# Side-chain replacements in an antibody Fv against CopZ

The target is the Bacillus copper chaperone CopZ: MNRTTMTVPEMTCDHCEESIKNALLSLDGVAGVSIALQGKTVEVDYNPEQTSESLIKEAIENEGYGIA

The starting binder is an antibody Fv: VH: QVQLQESGPGLVAPSQSLSITCTVSGFSLTDRSVNWVRQPPGKGLEWLGMIYTSGRTNYNSALKSRLSISKDNSKSQVFLKMNSLHTDDTARYYCARAEGPSGLYWGQGTTVTVSS VL: DIVLTQSPASLSASVGETVTITCRASGNINKRLAWYQQKQGKSPQLLVYYASYLADGVPSRFSGSGSGTQYSLKINSLQPDDFGSYYCQHNFLAPLTFGGGTKLEIK

Predicted starting complex, target first:
Amino acid sequence: MNRTTMTVPEMTCDHCEESIKNALLSLDGVAGVSIALQGKTVEVDYNPEQTSESLIKEAIENEGYGIA
Amino acid sequence: QVQLQESGPGLVAPSQSLSITCTVSGFSLTDRSVNWVRQPPGKGLEWLGMIYTSGRTNYNSALKSRLSISKDNSKSQVFLKMNSLHTDDTARYYCARAEGPSGLYWGQGTTVTVSS
Amino acid sequence: DIVLTQSPASLSASVGETVTITCRASGNINKRLAWYQQKQGKSPQLLVYYASYLADGVPSRFSGSGSGTQYSLKINSLQPDDFGSYYCQHNFLAPLTFGGGTKLEIK
Repeated sequence: MNRTTMTVPEMTCDHCEESIKNALLSLDGVAGVSIALQGKTVEVDYNPEQTSESLIKEAIENEGYGIA
Repeated sequence: QVQLQESGPGLVAPSQSLSITCTVSGFSLTDRSVNWVRQPPGKGLEWLGMIYTSGRTNYNSALKSRLSISKDNSKSQVFLKMNSLHTDDTARYYCARAEGPSGLYWGQGTTVTVSS
Repeated sequence: DIVLTQSPASLSASVGETVTITCRASGNINKRLAWYQQKQGKSPQLLVYYASYLADGVPSRFSGSGSGTQYSLKINSLQPDDFGSYYCQHNFLAPLTFGGGTKLEIK
């Protein structure tokens, strides 16, 4: 398992955490998602044989968020 | 403030290619993906494709063989190219930025008419 | 590709009525659904995201609901400004397809 951490500056509302977490957990190969709203960070544990950091970023972008 | 401005040819002959430029301001293309959507007169919205911050693209499956989306981050421009035009490609073409949470912020659109 | 089937395609209603528009997905989209309003000659505007959350500035008489493959937009107490076209769009996986639209006209 690999871990990546991303900053999502527009994660400014209570519902944003639910939207992003559920989108990422729906991806094959994502094992865990931890969100820190105050720091606006998303931490993802994933299987690199099934997904990648770039596909995880795209899933966040599909939800309408930018990534720093 | 965020702005997107589409610029296209207006009138194009069938079998030719369409090129539209989306010029953006108020944000960086390294920070946001951009979508392309079209709307034929009197009809619904059709998603054409998108370009991610990385430069990777996804396309409408039915149109994929004719579409190309690219960008120039330093010029704040996103480009749509569509080959082998038919009259059915007559539409208003929009570029749209992802607007958190989960929405799109749209340009005003540019009308392209495909006619001989 | 996920296909969104929107119904009805058109709808006539009077000011003050309550209307409901539906959007059915060909596969589970897990609440990744937005609703847009489009006035004639204008760009679409976001109403609802993640199936049920109102975008900033949207009146509370709009509400979204649904899960899995079945979603709806409800407009309570229609106002003159609510007439126009409505579209659902999913953001589950690209292609990020739209529903076919619903034209809401004044009776």

Binder residues are marked HC (heavy chain) or LC (light chain), and unmarked residues belong to the target. Numbering runs sequentially along each chain. All structures and outcomes here are computed predictions about the interface, not measurements.

The site spans two glutamate-bearing helices and their neighbouring loops. Along one helix, LC Tyr50 meets Glu18, Ser19 and Asn22, with LC Tyr53 against the nearby His15. Along the other, HC Tyr52, HC Thr53 and HC Arg56 engage Glu58, Glu61 and Asn62. LC Arg32 reaches both helices, HC Arg32 pairs with Glu10, and CDR-H3 lies against Gly64 and Tyr65.

Each round is compared with the parent sequence, meaning the best design so far.

## Round 1: LC Arg32→Tyr

The model says LC Arg32→Tyr weakens the interface. This CDR-L1 arginine rests against Asn22 and Ala23 and forms a salt bridge with Glu63. The tyrosine variant cannot be placed reliably on the target, so its contacts are unknown. A rigid ring may fit poorly where a flexible chain can bend.

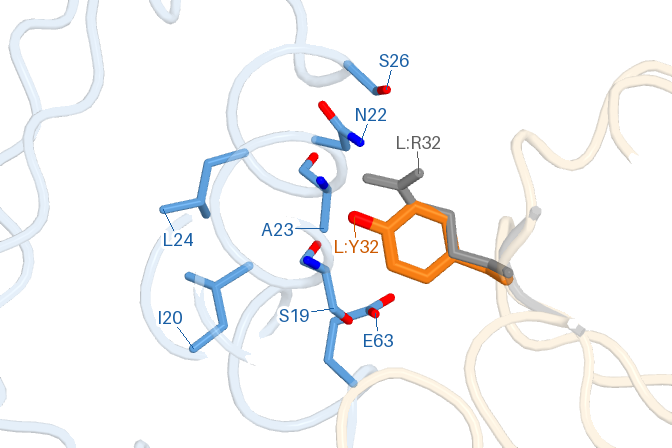
LC Arg32→Tyr, overlaid on the parent pose near Asn22, Ala23 and Glu63, with the old side chain gray, the new one orange and target residues blue. The close-ups each come from a single predicted structure, whose polar contacts are dashed; the discussion ignores those that don't recur across predictions.

## Round 2: LC Ala94→Thr

With LC Ala94→Thr, the binder is predicted to be on par with the parent sequence. Both side chains only graze Asn62 from CDR-L3, so the added hydroxyl apparently finds little to do. HC Arg32 loses its packing on Glu10, and LC Arg32 on Asn22 and Ala23, at no evident cost. Alanine stays.

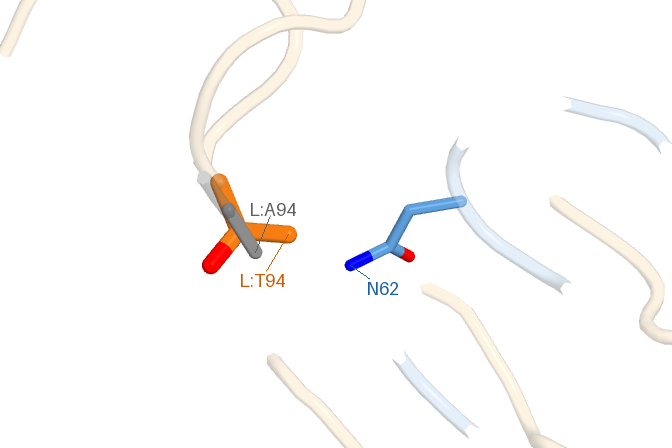
LC Ala94→Thr beside Asn62.

## Round 3: LC Arg32→Leu

Predicted binding after LC Arg32→Leu is better than that of the parent sequence. Leucine gives up the Glu63 salt bridge and the Asn22 contact but still packs against Ala23 and Glu63. Nearby, LC Asn30 gains a backbone hydrogen bond to Asn22, and LC Phe92 settles against Ser26.

A salt bridge must repay the cost of stripping water from its charges. A compact nonpolar group avoids that cost and may let the neighbouring loops sit closer. Leucine is carried forward.

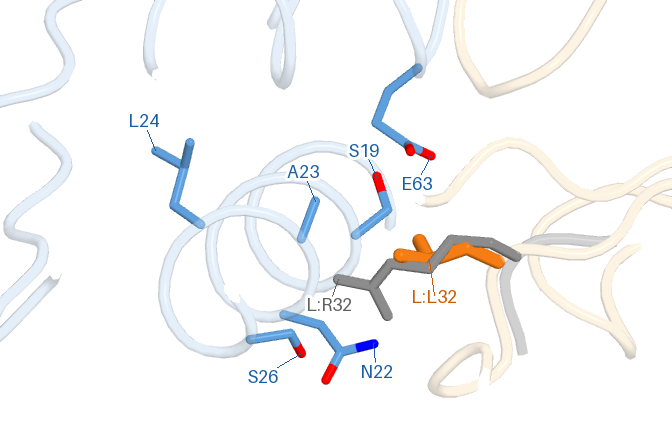
LC Arg32→Leu among Ser19, Asn22, Ala23 and Glu63.

## Round 4: HC Ala98→Asn

In short, the prediction for HC Ala98→Asn is much worse. The CDR-H3 alanine sits against Gly64, and with asparagine no dependable pose emerges. Glycine lets a partner come right up to the backbone, which probably leaves little room for a larger, polar group.

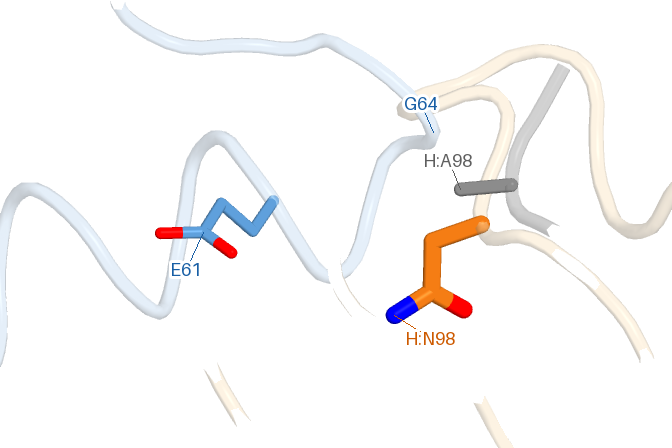
HC Ala98→Asn, overlaid on the parent pose near Glu61 and Gly64.

## Round 5: LC Phe92→Pro

The LC Phe92→Pro variant's predicted affinity decreases. Packing on Ser26 gives way to a backbone hydrogen bond with Asn62, and LC Leu93 reaches Leu27. However, LC Leu32 leaves Glu63, and LC Asn30 loses a hydrogen bond to Ser26. Proline restricts the backbone and may reshape CDR-L3 at its neighbours' expense.

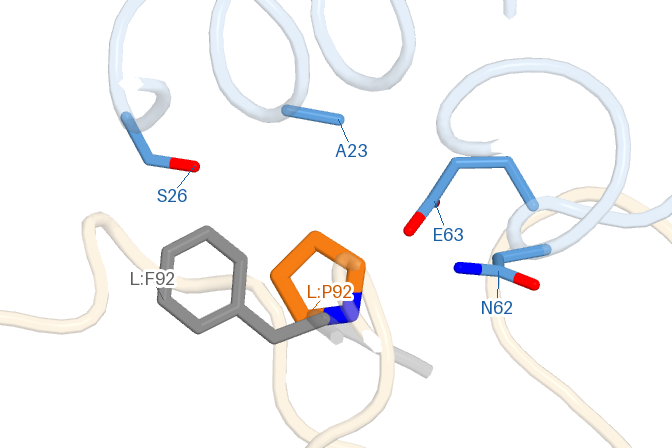
LC Phe92→Pro near Ser26, Asn62 and Glu63.

## Round 6: HC Glu99→Tyr

The model says HC Glu99→Tyr weakens the interface. The glutamate only brushes Gly64, and the larger tyrosine merely brushes Glu63 as well. LC Tyr50 gains packing on His15, while LC Asn30 loses its backbone hydrogen bond to Asn22. The ring seems to shift the fit without earning a firm contact itself.

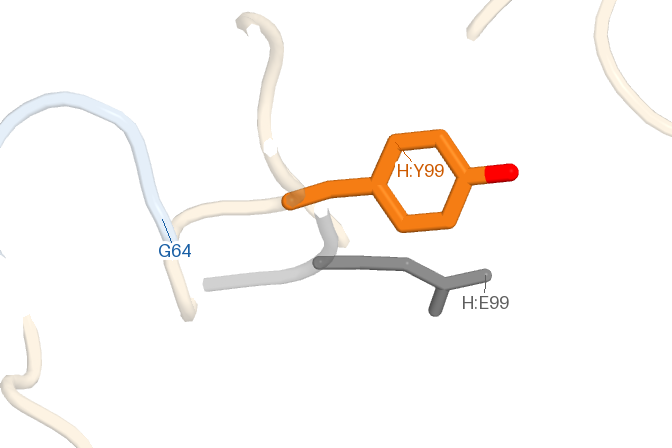
HC Glu99→Tyr beside Gly64.

## Round 7: HC Gly100→Lys, LC Tyr50→Phe and LC Tyr53→Asp

HC Gly100→Lys, LC Tyr50→Phe and LC Tyr53→Asp together give what is expected to be a better binder than the parent sequence. The lysine preserves glycine's backbone hydrogen bond with Gly64, adds packing on Glu10 and Tyr65, and hydrogen-bonds to Thr12. In CDR-L2, the phenylalanine keeps Glu18 and Ser19 and trades Asn22 for His15. The aspartate stays against His15 and adds a hydrogen bond to it.

Elsewhere, LC Lys31 forms a salt bridge with Glu18, and LC Leu32 reaches Asn22. Lysine plausibly suits an acidic surface, and a carboxylate is a natural partner for histidine, but no single replacement can be credited. All three are carried forward.

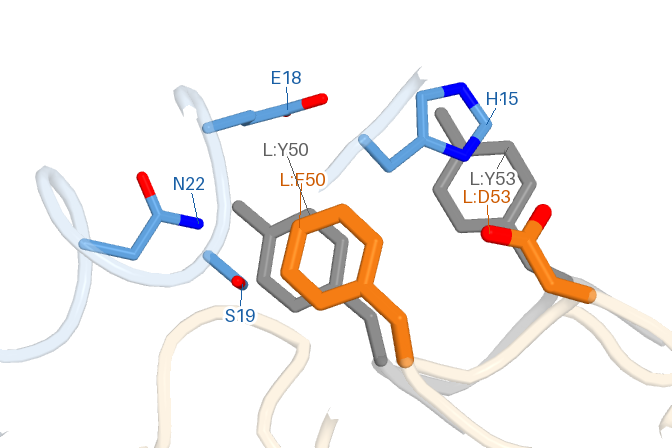
LC Tyr50→Phe and LC Tyr53→Asp beside His15, Glu18, Ser19 and Asn22.

## Round 8: HC Thr53→Lys

Computed binding after HC Thr53→Lys is far worse than that of the parent sequence. The CDR-H2 threonine holds Glu61 through packing and hydrogen bonds from both backbone and side chain. Lysine loses the side-chain bond and reaches instead to the backbone of Ile67. HC Lys100 gains packing on Gly64, but HC Ala98 leaves Gly64 and LC Leu96 leaves Asn62.

A positive charge near a glutamate is evidently no guarantee. A short, well-placed hydroxyl appears to serve better here.

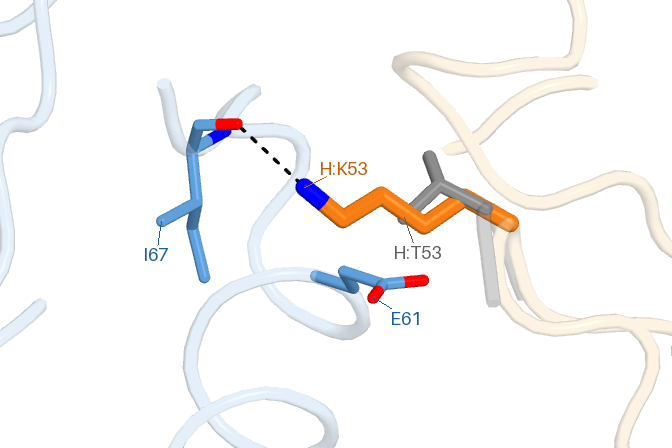
HC Thr53→Lys near Glu61 and Ile67.

## Round 9: HC Tyr52→His

Summed up briefly, HC Tyr52→His is predicted to be much worse. Tyrosine lies across Glu58, Glu61 and Asn62 and hydrogen-bonds to Asn62, whereas histidine retains only the Glu58 packing. HC Ala98 and LC Leu96 again lose their contacts with Gly64 and Asn62. The smaller ring probably lacks the reach to span this helix face.

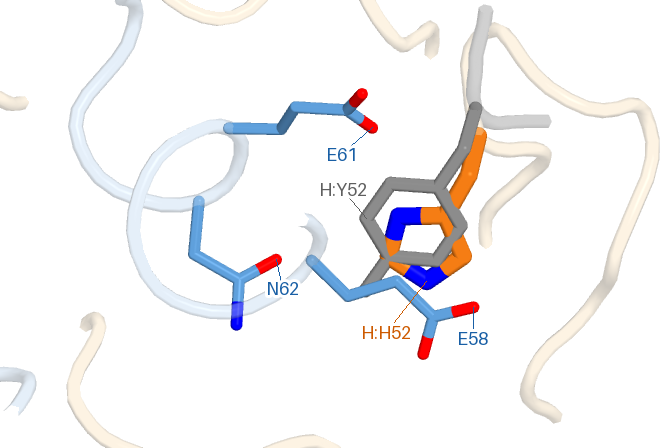
HC Tyr52→His against Glu58, Glu61 and Asn62.

## Round 10: HC Lys100→Tyr, LC Asp53→Glu and LC Leu93→Ile

The variant with HC Lys100→Tyr, LC Asp53→Glu and LC Leu93→Ile drops sharply in predicted affinity. Tyrosine keeps the Gly64 backbone bond and Tyr65 packing, but leaves Glu10 and Thr12 to pack on Cys13, Cys16 and Gly64. Glutamate reproduces aspartate's contacts with His15, and isoleucine, like leucine, only skims Leu27 and Asn62.

LC Asn30 loses its backbone bond to Asn22, LC Leu32 its packing there, and LC Asn91 its hydrogen bond to Glu63. The tyrosine alters contacts most visibly, but the cause is not isolated.

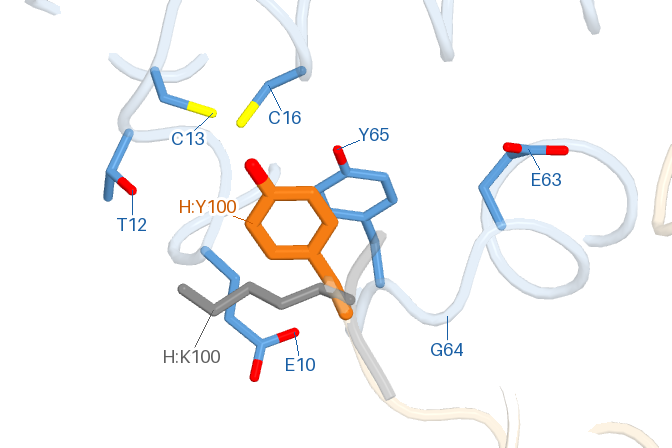
HC Lys100→Tyr among Glu10, Thr12, Cys13, Cys16, Gly64 and Tyr65.

## Round 11: HC Arg32→Tyr, HC Lys100→Leu and LC Leu32→Trp

The model says HC Arg32→Tyr, HC Lys100→Leu and LC Leu32→Trp together greatly weaken the interface. The complex is too uncertain to read new contacts from. The replacements remove both positive charges near Glu10, including the CDR-H1 salt bridge, and put a large ring where leucine fits against Ser19, Asn22, Ala23 and Glu63. Crowding would agree with round 1, although any of the three could contribute.

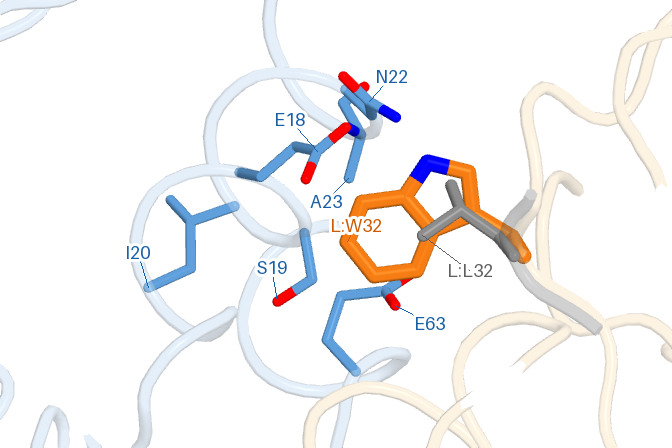
LC Leu32→Trp, overlaid on the parent pose near Ser19, Asn22, Ala23 and Glu63.

## Round 12: LC Leu32→Gln

With LC Leu32→Gln, the binder is expected to be far poorer than the parent sequence. Glutamine faces the same residues, Ser19, Asn22, Ala23 and Glu63, but only grazes them. LC Asn91 gains a hydrogen bond to the Asn62 backbone, while LC Leu96 loses its packing on that residue. Since the side chains are similar in size, this position seems to need leucine's branched, nonpolar shape as well as modest bulk.

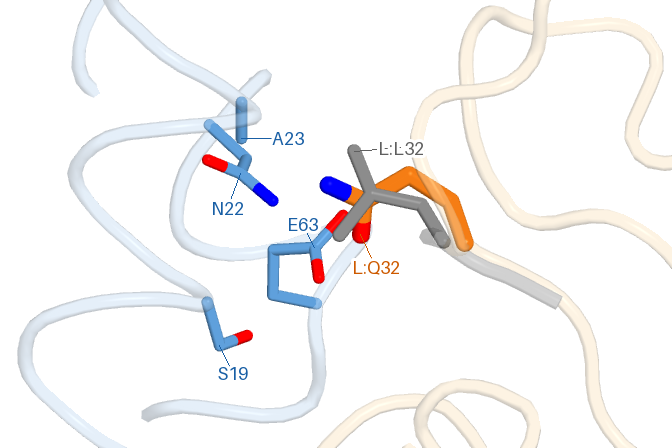
LC Leu32→Gln among Ser19, Asn22, Ala23 and Glu63.

## Round 13: LC Phe92→Leu

Modelled binding after LC Phe92→Leu is better than that of the parent sequence. Packing on Ser26 becomes light contact with Ser26, Asn62 and Glu63. LC Asn30 loses its hydrogen bond to Ser26, and LC Leu96 its packing on Asn62, so the contacts do not explain the gain. Because leucine also gives up the Ser26 contacts, their loss alone is unlikely to explain proline's result in round 5. Leucine is carried forward.

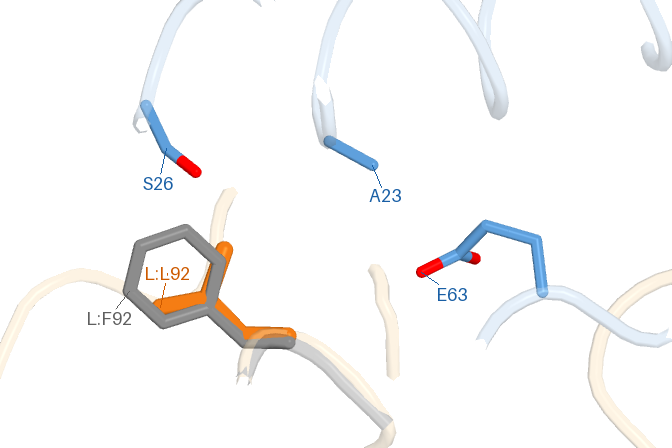
LC Phe92→Leu near Ala23, Ser26 and Glu63.

## Round 14: HC Glu99→Asp

In a word, the prediction for HC Glu99→Asp is neutral. Both acids sit at the edge of contact with Glu63 and Gly64. Shortening the side chain preserves the charge and apparently disturbs nothing important. Glutamate stays.

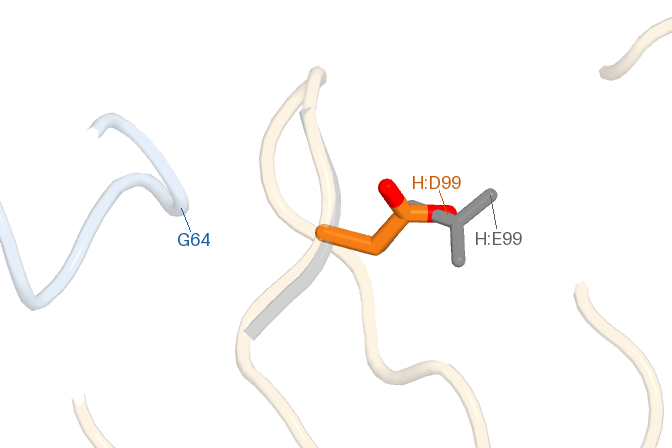
HC Glu99→Asp beside Gly64.

## Round 15: HC Glu99→Tyr, HC Lys100→Leu and LC Phe50→Asn

Predicted affinity falls steeply for the variant with HC Glu99→Tyr, HC Lys100→Leu and LC Phe50→Asn. No trustworthy arrangement of the complex is found. In the parent sequence, the glutamate is peripheral, the lysine now packs only on Tyr65, and the phenylalanine covers His15, Glu18 and Ser19. Losing that ring could be costly, and the tyrosine was unfavourable alone in round 6, but the effects cannot be separated.

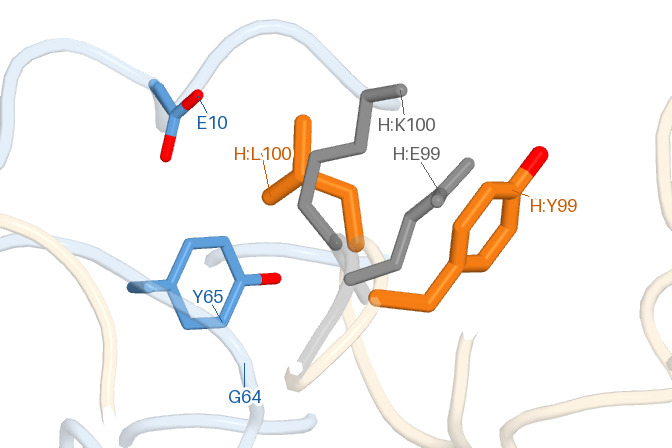
HC Glu99→Tyr and HC Lys100→Leu, overlaid on the parent pose near Glu10, Gly64 and Tyr65.

## Round 16: HC Leu104→Ile

The model says HC Leu104→Ile strengthens the interface. Neither side chain makes lasting contact with the target, and HC Ser102 loses a backbone hydrogen bond with Glu63, so the contacts offer no explanation. Isoleucine branches closer to the backbone and might influence the shape of CDR-H3. It is carried forward.

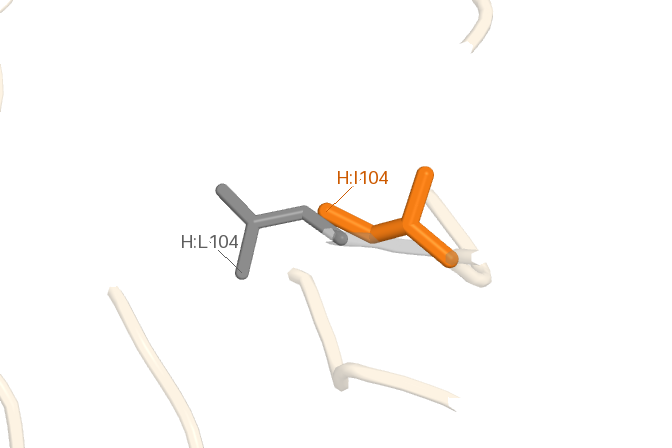
HC Leu104→Ile, with no target residue near enough to be drawn.

## Round 17: HC Pro101→Glu

With HC Pro101→Glu, the binder is predicted to be poorer than the parent sequence. Proline makes only glancing contact with Cys13, whereas glutamate packs against it. That gain may be outweighed by a more flexible CDR-H3 or by added negative charge near an acidic target.

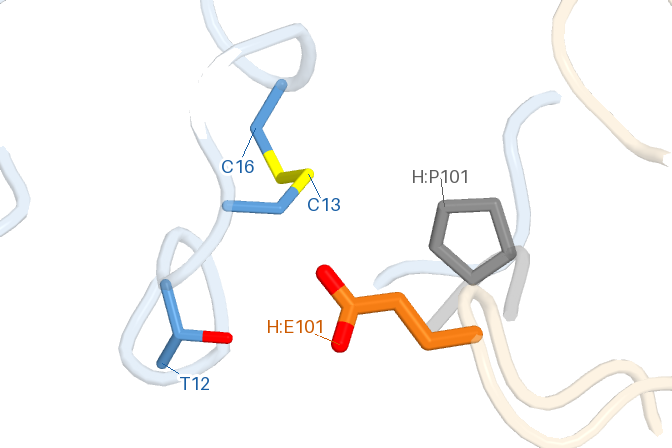
HC Pro101→Glu near Thr12, Cys13 and Cys16, with the parent binder overlaid on the new pose.

## Round 18: HC Pro101→Phe

Predicted binding after HC Pro101→Phe is worse than that of the parent sequence. The ring packs on both Cys13 and Cys16, going beyond proline's light touch on Cys13. A charged and a nonpolar replacement thus both add contact yet fare worse, which suggests that proline's value lies in constraining the loop.

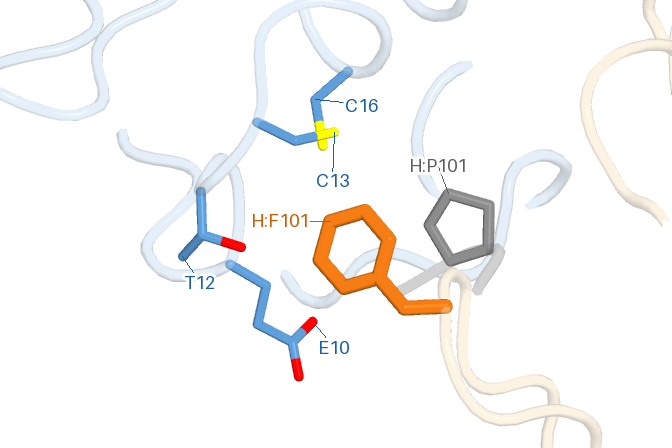
HC Pro101→Phe near Cys13 and Cys16, with the parent binder overlaid on the new pose.

## The resulting design

The best design overall comes from round 16. It carries HC Gly100→Lys, HC Leu104→Ile, LC Arg32→Leu, LC Tyr50→Phe, LC Tyr53→Asp and LC Phe92→Leu. It is predicted to bind far better than the starting Fv, and its interface is modelled with confidence.

Its sequence is: VH: QVQLQESGPGLVAPSQSLSITCTVSGFSLTDRSVNWVRQPPGKGLEWLGMIYTSGRTNYNSALKSRLSISKDNSKSQVFLKMNSLHTDDTARYYCARAEKPSGIYWGQGTTVTVSS VL: DIVLTQSPASLSASVGETVTITCRASGNINKLLAWYQQKQGKSPQLLVYFASDLADGVPSRFSGSGSGTQYSLKINSLQPDDFGSYYCQHNLLAPLTFGGGTKLEIK

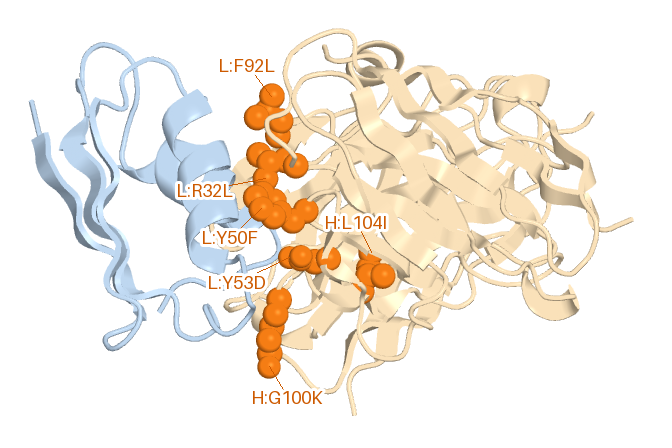
The final complex, with CopZ pale blue, the binder pale orange and side chains that differ from the start shown as orange spheres.

## What CopZ wants from a binder

On the helix carrying Glu58, Glu61 and Asn62, the predictions favor a long aromatic hydrogen-bonding residue, HC Tyr52, and a short hydroxyl, HC Thr53. Next to Gly64 they favor the small HC Ala98. Between the helices they favor a compact nonpolar side chain, LC Leu32, over arginine, glutamine or an aromatic ring.

Around His15, Glu18 and Ser19, the favored design offers the ring of LC Phe50 and the carboxylate of LC Asp53. These arrived together with HC Lys100, which has no firm contact in the final model, so their separate contributions remain unknown. Salt bridges join HC Arg32 to Glu10, HC Arg56 to Glu58 and LC Lys31 to Glu18, while LC Asn30 and LC Asn91 hydrogen-bond to Asn22 and Glu63.

The predictions also favor HC Pro101, HC Ile104 and LC Leu92, perhaps for their effects on loop shape. They argue against proline at LC 92, tyrosine at HC 99, and extra contact with the cysteines at the price of HC Pro101. Above all, they favor side chains that fit their position over charges placed simply because a glutamate is nearby.